Scientist: The target is the tRNA-binding domain of methionine--tRNA ligase from Xanthomonas axonopodis pv. citri: DFAKLDLRIGKVLACEFVEGSDKLLRFELDAGELGTRQIFSGIRASYREPETLVGRSVVFIANLAPRKMRFGISEGMILSAGFDGGALALLDADSGAQPGMPVR

The starting antibody Fv, with VH and VL each numbered sequentially, is: VH: QVQLVQSGAEVKKPGASVKVSCKASGYTGNRYAINWMRQAPGQGLEWMGWIRVYDGKTTYADKFQGRVTFTLDTSISTAYMELSRLRSDDTAVYYCARHHVPEYWFKYWGQGTLVTVSS VL: DVVMTQSPLSLPVTLGQPASISCRSSQSVEMYKDIDLLHWYLQKPGQSPQLLIYLDDERYSGVPDRFSGSGSGTDFTLKISRVEAEDVGVYYCMQSLQDPRTFGQGTKLEIK

The two are predicted to dock like this:
Amino acid sequence: DFAKLDLRIGKVLACEFVEGSDKLLRFELDAGELGTRQIFSGIRASYREPETLVGRSVVFIANLAPRKMRFGISEGMILSAGFDGGALALLDADSGAQPGMPVR
Amino acid sequence: QVQLVQSGAEVKKPGASVKVSCKASGYTGNRYAINWMRQAPGQGLEWMGWIRVYDGKTTYADKFQGRVTFTLDTSISTAYMELSRLRSDDTAVYYCARHHVPEYWFKYWGQGTLVTVSS
Amino acid sequence: DVVMTQSPLSLPVTLGQPASISCRSSQSVEMYKDIDLLHWYLQKPGQSPQLLIYLDDERYSGVPDRFSGSGSGTDFTLKISRVEAEDVGVYYCMQSLQDPRTFGQGTKLEIK
Repeated sequence: DFAKLDLRIGKVLACEFVEGSDKLLRFELDAGELGTRQIFSGIRASYREPETLVGRSVVFIANLAPRKMRFGISEGMILSAGFDGGALALLDADSGAQPGMPVR
Repeated sequence: QVQLVQSGAEVKKPGASVKVSCKASGYTGNRYAINWMRQAPGQGLEWMGWIRVYDGKTTYADKFQGRVTFTLDTSISTAYMELSRLRSDDTAVYYCARHHVPEYWFKYWGQGTLVTVSS
Repeated sequence: DVVMTQSPLSLPVTLGQPASISCRSSQSVEMYKDIDLLHWYLQKPGQSPQLLIYLDDERYSGVPDRFSGSGSGTDFTLKISRVEAEDVGVYYCMQSLQDPRTFGQGTKLEIK
């Protein structure tokens, strides 16, 4: 059986480079009723000023199994769009979006 | 570099209160929690609870509920632990330790503060 | 509360020899498959505790590779492949799955 993806709005509380990695950003998201989520995302090359992402609403997958990494536990996956080999773009949410809001 | 610097040793009488400070430096954000532990002489470590810096939420271990209060002064990046109605068995070294939210382990520890309760 | 039980409580070791410390929890500390919220600290004489291993088997930055952690669920082991003089101190395991967070009693490692 395939699990249905649980897509949610997360508001970026913090975003920073990961020490010891040239590919990862570390996100802390406000996910409303789901609490705070830490997510490592390989989009560093496309977002070289991660502090500018604070306050932004993003879309993430909330029901993935947590992943143990050397840098900590990653608790979901932030969605991005891009062609193979190209720059990645985060998905924006409309001004009505709130932390934890289901995306359908 | 993250550092946690605690206030100096204290000597108190039974029934008094003590307030230990823990000043954080080397990180300019607020995405961490300060945990408090104690270690009685010759004994192991005991967790007392934590305070989350960005919203001030506290959690206290049941053993200390009603006697301990955690507070913050964010303008000077300092957390405080106040323990009231002191007893001789509260004599211990008190430690603050920090974890980055939402990590589950303590990377950074203060140097410890000896609190001696004696009549 | 989750009770953490370490053995042995006193561990005299000859320099250069291996050491092994057991930590058992009264309840599982597994957050998810292969993710155990079990951590190891070393308190050297006269110092604050310092993080050694987190998430059962991840070495913290700067920790030599002679230290390793293993185990799952309720049974965990810290191993030192070759004990050095700087390894003297008290080793604590800690679980962080449930509040109150709880430590083992400590294992005092000494050079004999």

All structures and binding outcomes here are computed predictions, not measurements.

Suppose someone swaps in VH His100Tyr, in CDR-H3. Is that an upgrade for binding?

Colleague: No, a large predicted downgrade. The histidine hydrogen-bonds to target Arg26, whereas with tyrosine the antibody cannot be placed reliably on the target. The larger ring may fit this polar spot poorly, though that is an inference. The starting design stays.

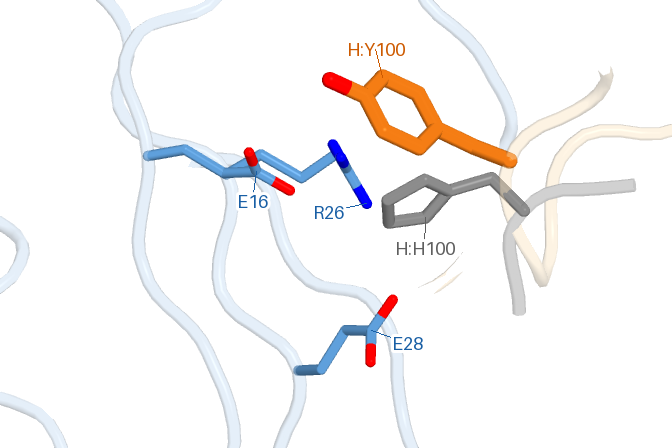
VH His100Tyr near target Glu16, Arg26 and Glu28, with the old side chain gray, the new one orange and target residues blue. Throughout, dashed lines are the polar contacts of just the one model drawn; the text counts only contacts that most of the models share.

Scientist: Any binding benefit from VL Met31Thr, in CDR-L1?

Colleague: None. It's a severe predicted liability. Methionine rests against target Ile73, and the threonine candidate has no trustworthy bound arrangement. A short, branched, polar side chain may be unable to cover that hydrophobic residue. Methionine stays.

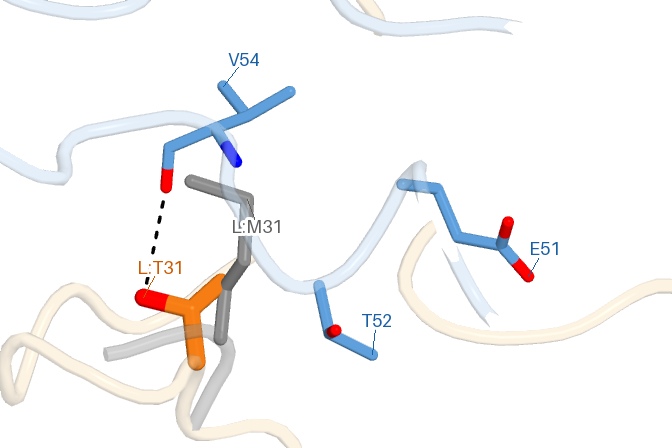
VL Met31Thr, with the old binder laid onto the new pose and target Glu51, Thr52 and Val54 drawn.

Scientist: Does VH Tyr27Arg, in CDR-H1, represent an improvement in binding?

Colleague: No, a large predicted regression, so it is dropped. Tyrosine only grazes target Glu16, and with arginine the binding geometry becomes uncertain. So faint a contact doesn't explain so large a loss.

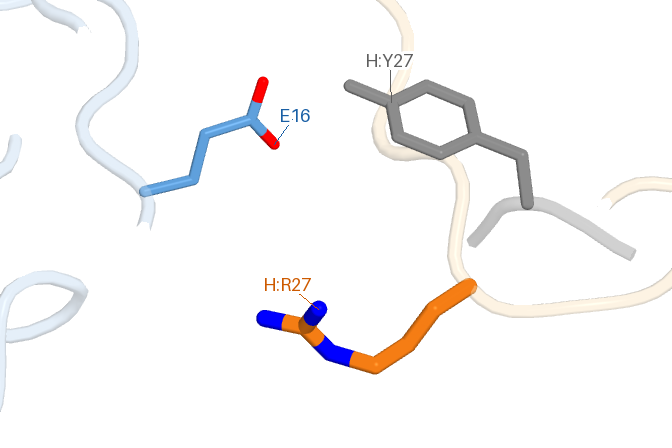
VH Tyr27Arg beside target Glu16.

Scientist: With VL Glu58Tyr, in CDR-L2, is binding tightened or loosened?

Colleague: Greatly tightened, by the look of the prediction. Glutamate simply lies against target Lys68. Tyrosine hydrogen-bonds to that residue's backbone and spreads across target Lys68, Met69 and Arg70. Its ring probably suits the long nonpolar portions of those side chains while its hydroxyl provides an anchor. This becomes the best design so far.

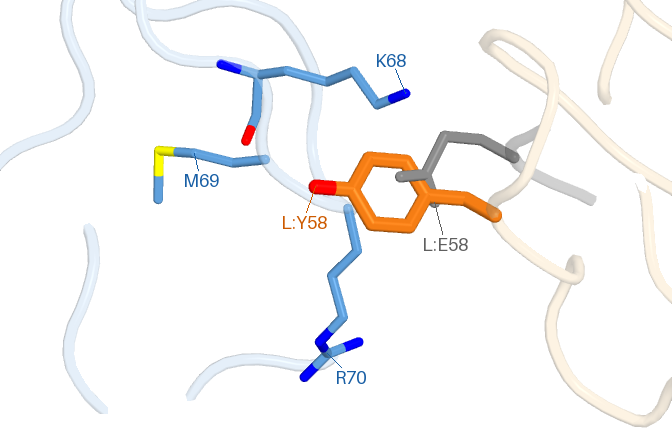
VL Glu58Tyr with target Lys68, Met69 and Arg70.

Scientist: Would VH Pro102Lys, in CDR-H3, be considered an affinity-maturing change on top of that?

Colleague: Yes, it raises predicted affinity a great deal. Proline contacts only target Gln38. Lysine keeps that contact, lies along target Thr36, hydrogen-bonds to its backbone and forms a salt bridge with target Glu75, so reach and positive charge both seem useful. Elsewhere, VL Tyr32 gains contacts with target Ile73 and Glu75, while VH Trp105 eases off target Gly72. The lysine is carried forward.

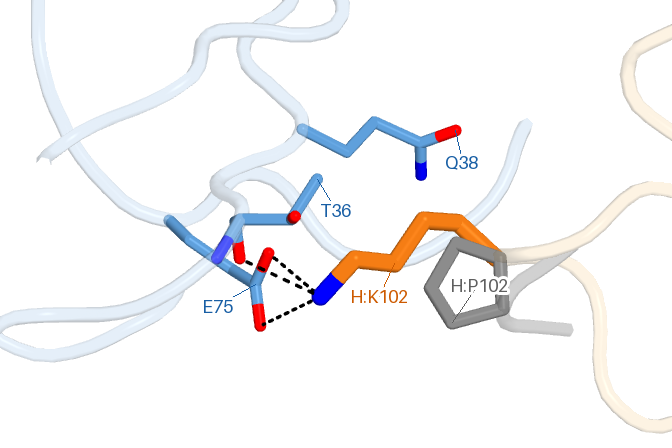
VH Pro102Lys with target Thr36, Gln38 and Glu75.

Scientist: Suppose someone puts VL Met31Tyr into CDR-L1. Is that an upgrade?

Colleague: No, more of a wash in predicted binding. Methionine now only brushes target Ile73, while tyrosine covers target Pro66 and Ile73 and hydrogen-bonds to target Glu75. But neighboring VL Tyr32 gives up those last two partners and picks up target Ala65. The tyrosines appear to trade jobs, and methionine stays.

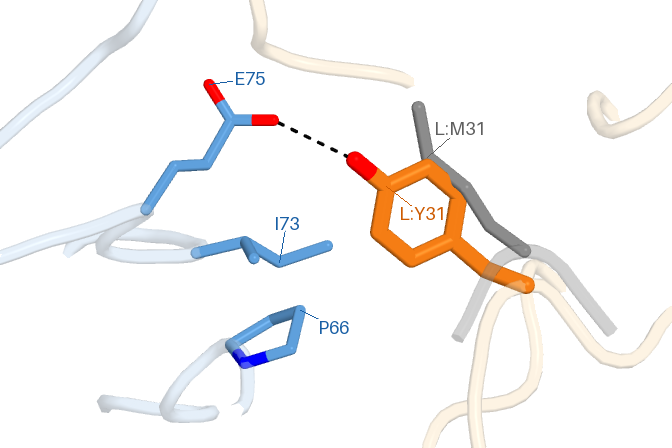
VL Met31Tyr with target Pro66, Ile73 and Glu75.

Scientist: Any binding benefit from VH His100Arg, in CDR-H3?

Colleague: Yes, a slight predicted benefit. In the best design so far, histidine hydrogen-bonds to target Glu16. Arginine makes that a salt bridge and leans on target Arg26, although the nearby like charge may offset some of the gain. VH Arg31 also shifts its packing from target Ala14 to Leu13 and Glu28, and VL Tyr32 lets go of target Ile73 and Glu75. The arginine is carried forward.

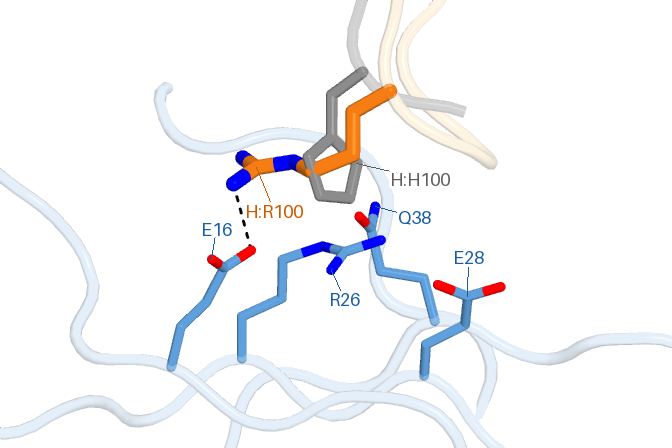
VH His100Arg among target Glu16, Arg26, Glu28 and Gln38.

Scientist: Does the VH Lys102Ser candidate represent an improvement?

Colleague: No, a regression in predicted binding. Serine still touches target Gln38 but loses the contacts with target Thr36 and the salt bridge to target Glu75, presumably because it is short and uncharged. Target Arg26 gains a salt bridge from VH Glu103 and loses a backbone hydrogen bond from VH Val101. Lysine stays.

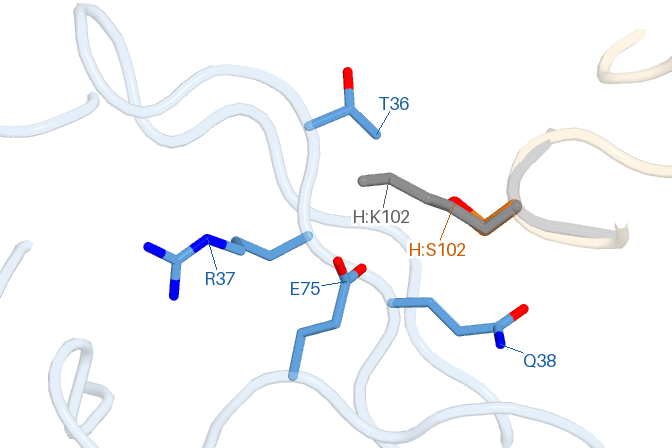
VH Lys102Ser with target Thr36, Arg37, Gln38 and Glu75.

Scientist: With VL Tyr54Asp, in the framework, is binding tightened or loosened?

Colleague: Loosened, as modelled. Tyrosine lies against target Arg70 and hydrogen-bonds to its backbone, whereas aspartate makes no lasting contact. An acid might seem a natural partner for arginine, but this one is probably too short. VL Tyr32 regains target Ile73 and Glu75, and VH Arg100 loses its packing against target Arg26. The substitution is dropped.

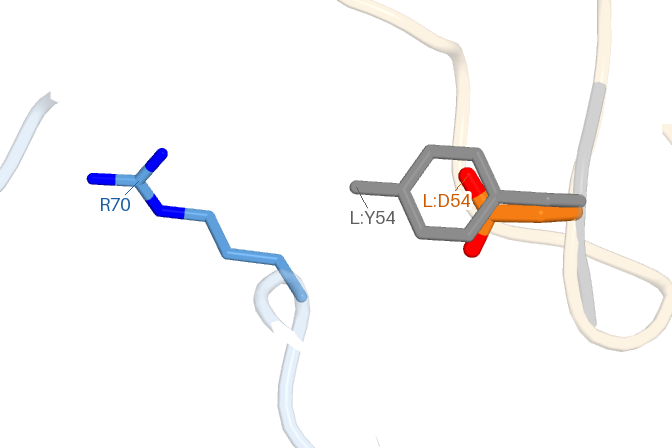
VL Tyr54Asp beside target Arg70.

Scientist: Would VH Lys102Gln count as affinity-maturing?

Colleague: No, it erodes predicted affinity. Glutamine preserves the hydrogen bond to target Thr36's backbone and the contact with target Gln38, but loses the packing against Thr36 and all contact with target Glu75. VH Arg31 also loses packing against target Glu28. Since a fairly long polar side chain falls short, the charge probably matters. Lysine stays.

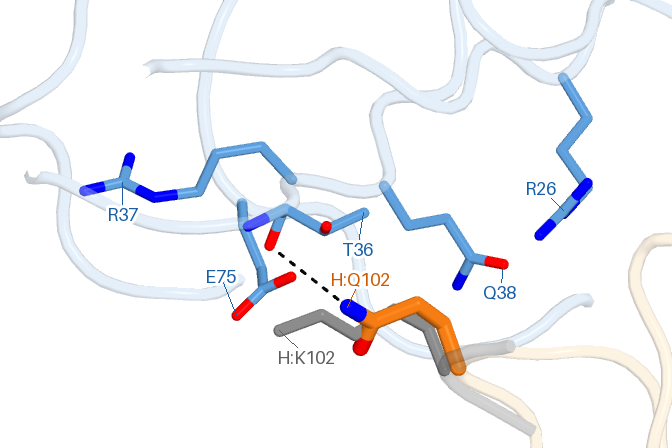
VH Lys102Gln with target Arg26, Thr36, Arg37, Gln38 and Glu75.

Scientist: Suppose someone swaps in VL Tyr32Phe, in CDR-L1. Is that an upgrade?

Colleague: No, predicted binding is about level. Either ring sits against target Pro66. Tyrosine's hydrogen bond to target Glu75 is absent from the best design so far, which may be why the hydroxyl isn't missed. The substitution isn't kept.

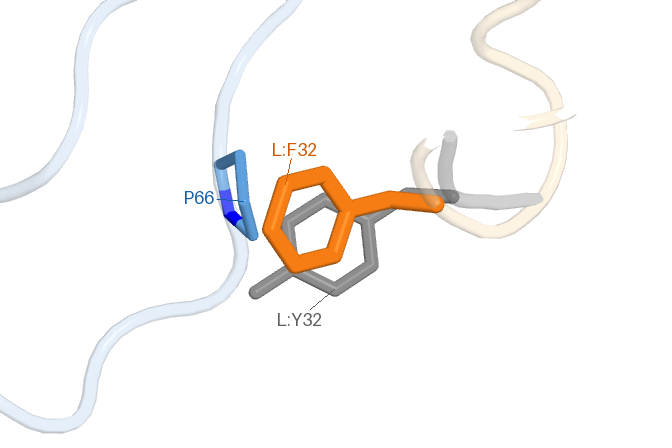
VL Tyr32Phe beside target Pro66.

Scientist: Any binding benefit from VL Tyr32Val?

Colleague: No predicted benefit, and no harm. Valine meets target Pro66 as tyrosine does, suggesting that this nonpolar contact needs no aromatic ring. The best design so far is unchanged.

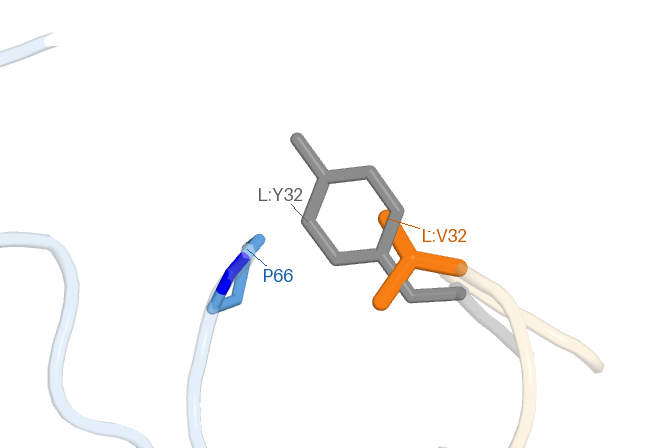
VL Tyr32Val beside target Pro66.

Scientist: Does VL Tyr58Gly, in CDR-L2, improve binding?

Colleague: No, it is a predicted regression. Glycine has no side chain to span target Lys68, Met69 and Arg70, and the hydrogen bond to that backbone goes too. VH Tyr108 gains a hydrogen bond to target Glu19, and VL Tyr32 reaches target Ile73 and Glu75, but these apparently don't compensate. VL Tyr58 stays.

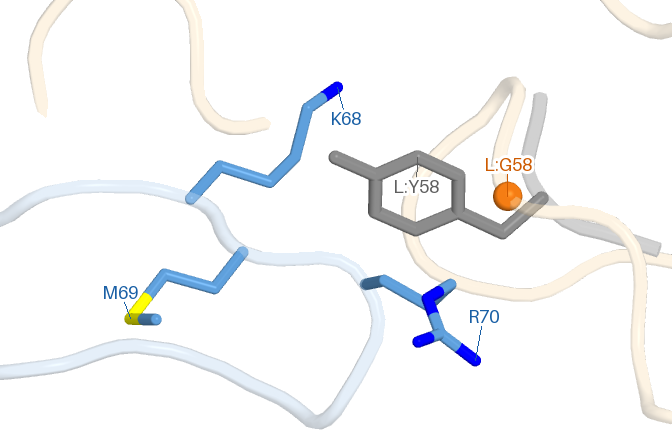
VL Tyr58Gly with target Lys68, Met69 and Arg70.

Scientist: With VL Tyr32Ala, is binding tightened or loosened?

Colleague: Seemingly neither, in the prediction. Even alanine's methyl group keeps the contact with target Pro66, so bulk seems to add little here. With nothing gained, tyrosine remains.

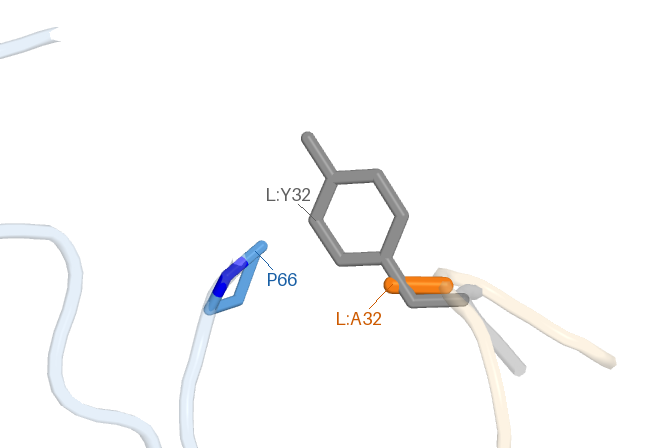
VL Tyr32Ala beside target Pro66.

Scientist: Would VH Trp105Thr, in CDR-H3, be considered affinity-maturing?

Colleague: No, predicted affinity stays flat. Tryptophan only skims target Gly72, and threonine has no consistent partner on the target. Despite its size, the tryptophan seems to contribute little to this interface. The substitution isn't carried forward.

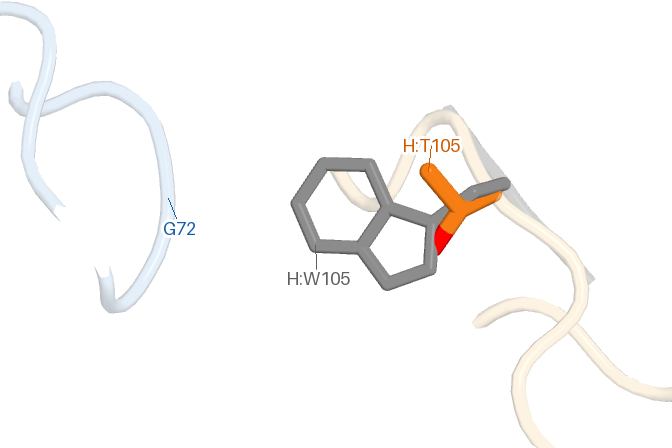
VH Trp105Thr near target Gly72.

Scientist: Suppose the substitution is VL Met31Leu. Is that an upgrade?

Colleague: No, a wash for modelled binding. Methionine sits against target Ile73, which leucine hardly reaches. VL Tyr32 picks up that contact along with a hydrogen bond to target Glu75, perhaps making up the difference. Methionine remains.

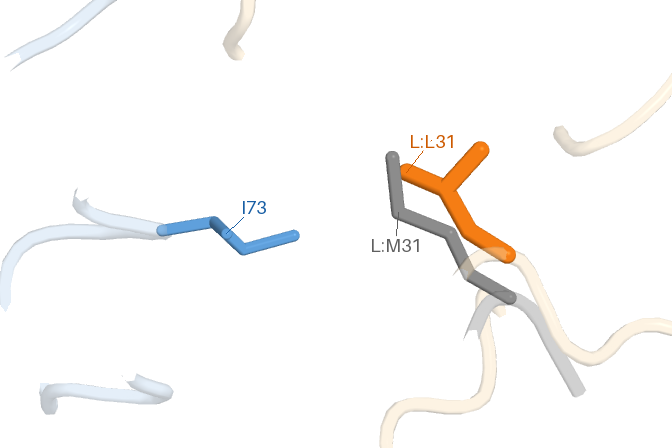
VL Met31Leu beside target Ile73.

Scientist: Any binding benefit from VL Tyr58Glu, which restores the starting residue?

Colleague: None. It's a predicted liability. Glutamate touches target Lys68 and Arg70 but loses target Met69 and the backbone hydrogen bond. Elsewhere, VH Tyr27 and Arg100 settle against target Glu16 and VH Trp105 against target Gly72, while VH Val101 loses its hydrogen bond to target Arg26. Ring coverage and hydrogen bonding seem to suit this basic patch better than an opposite charge, so VL Tyr58 stays.

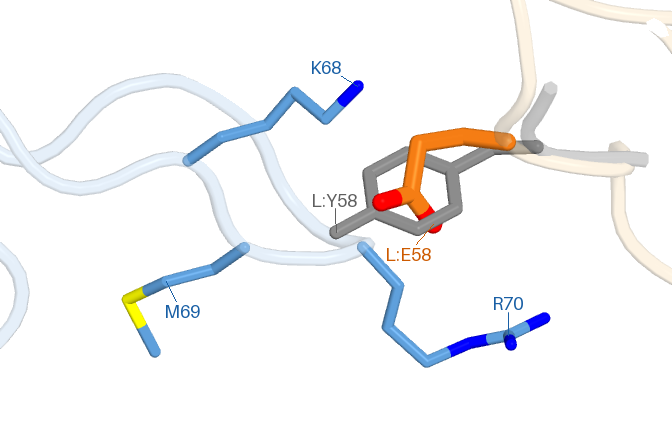
VL Tyr58Glu with target Lys68, Met69 and Arg70.

Scientist: Does VH Val101Pro, in CDR-H3, represent an improvement?

Colleague: No; predicted binding is neither better nor worse. Both residues touch target Glu28 and hydrogen-bond to target Arg26 through their own backbone, which may explain the tolerance. VH Tyr27 gains packing against target Glu16, while VH Lys102 loses its packing against target Thr36. Valine stays.

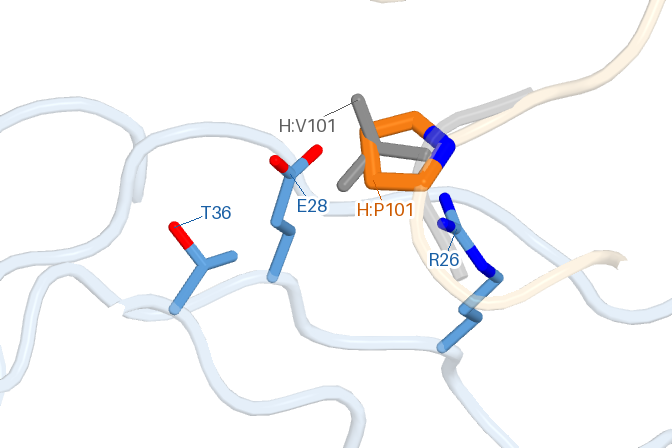
VH Val101Pro with target Arg26, Glu28 and Thr36.

Scientist: Which design is best overall?

Colleague: The one combining VH His100Arg/Pro102Lys with VL Glu58Tyr. Its interface is modelled with confidence, and it is predicted to bind far better than the start: VH: QVQLVQSGAEVKKPGASVKVSCKASGYTGNRYAINWMRQAPGQGLEWMGWIRVYDGKTTYADKFQGRVTFTLDTSISTAYMELSRLRSDDTAVYYCARHRVKEYWFKYWGQGTLVTVSS VL: DVVMTQSPLSLPVTLGQPASISCRSSQSVEMYKDIDLLHWYLQKPGQSPQLLIYLDDYRYSGVPDRFSGSGSGTDFTLKISRVEAEDVGVYYCMQSLQDPRTFGQGTKLEIK

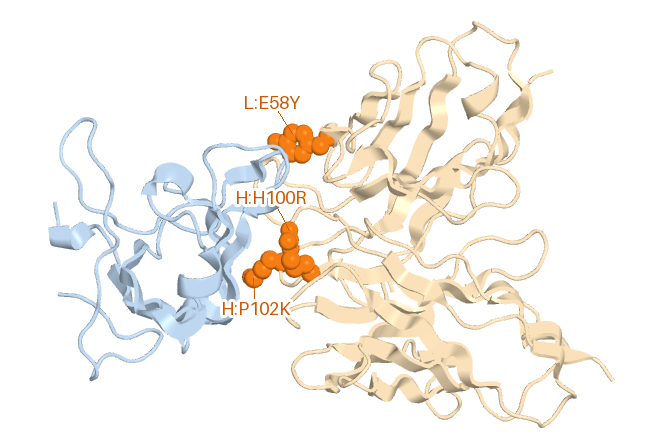
The whole final complex, with the target pale blue, the binder pale orange and side chains that differ from the start as orange spheres.

Scientist: So what does this target want from a binder?

Colleague: The predictions favor tyrosines at VL 54 and 58, covering the target stretch from Lys68 to Arg70 and hydrogen-bonding to its backbone. Around them, VL Ile35 and Leu55 contact target Lys68 and Ile73, and VL Asp57 forms a salt bridge with that lysine, though no candidate tests those three.

On the VH side, they favor long, positive side chains that reach target glutamates: lysine at VH 102 for target Glu75 and, by a slight margin, arginine at VH 100 for target Glu16. VH Arg31, also untested, pairs similarly with target Glu28. VL 31 accepts methionine, leucine or tyrosine, suggesting a need for some hydrophobic bulk, while VL 32, VH 101 and VH 105 tolerate the substitutions tried.

The predictions disfavor proline, serine or glutamine at VH 102, aspartate at VL 54, and glycine or glutamate at VL 58. They strongly disfavor VH His100Tyr, VH Tyr27Arg and VL Met31Thr, at least in the starting design. An opposite charge nearby is not enough to justify a substitution, since the side chain apparently also needs the length and shape to meet its partner.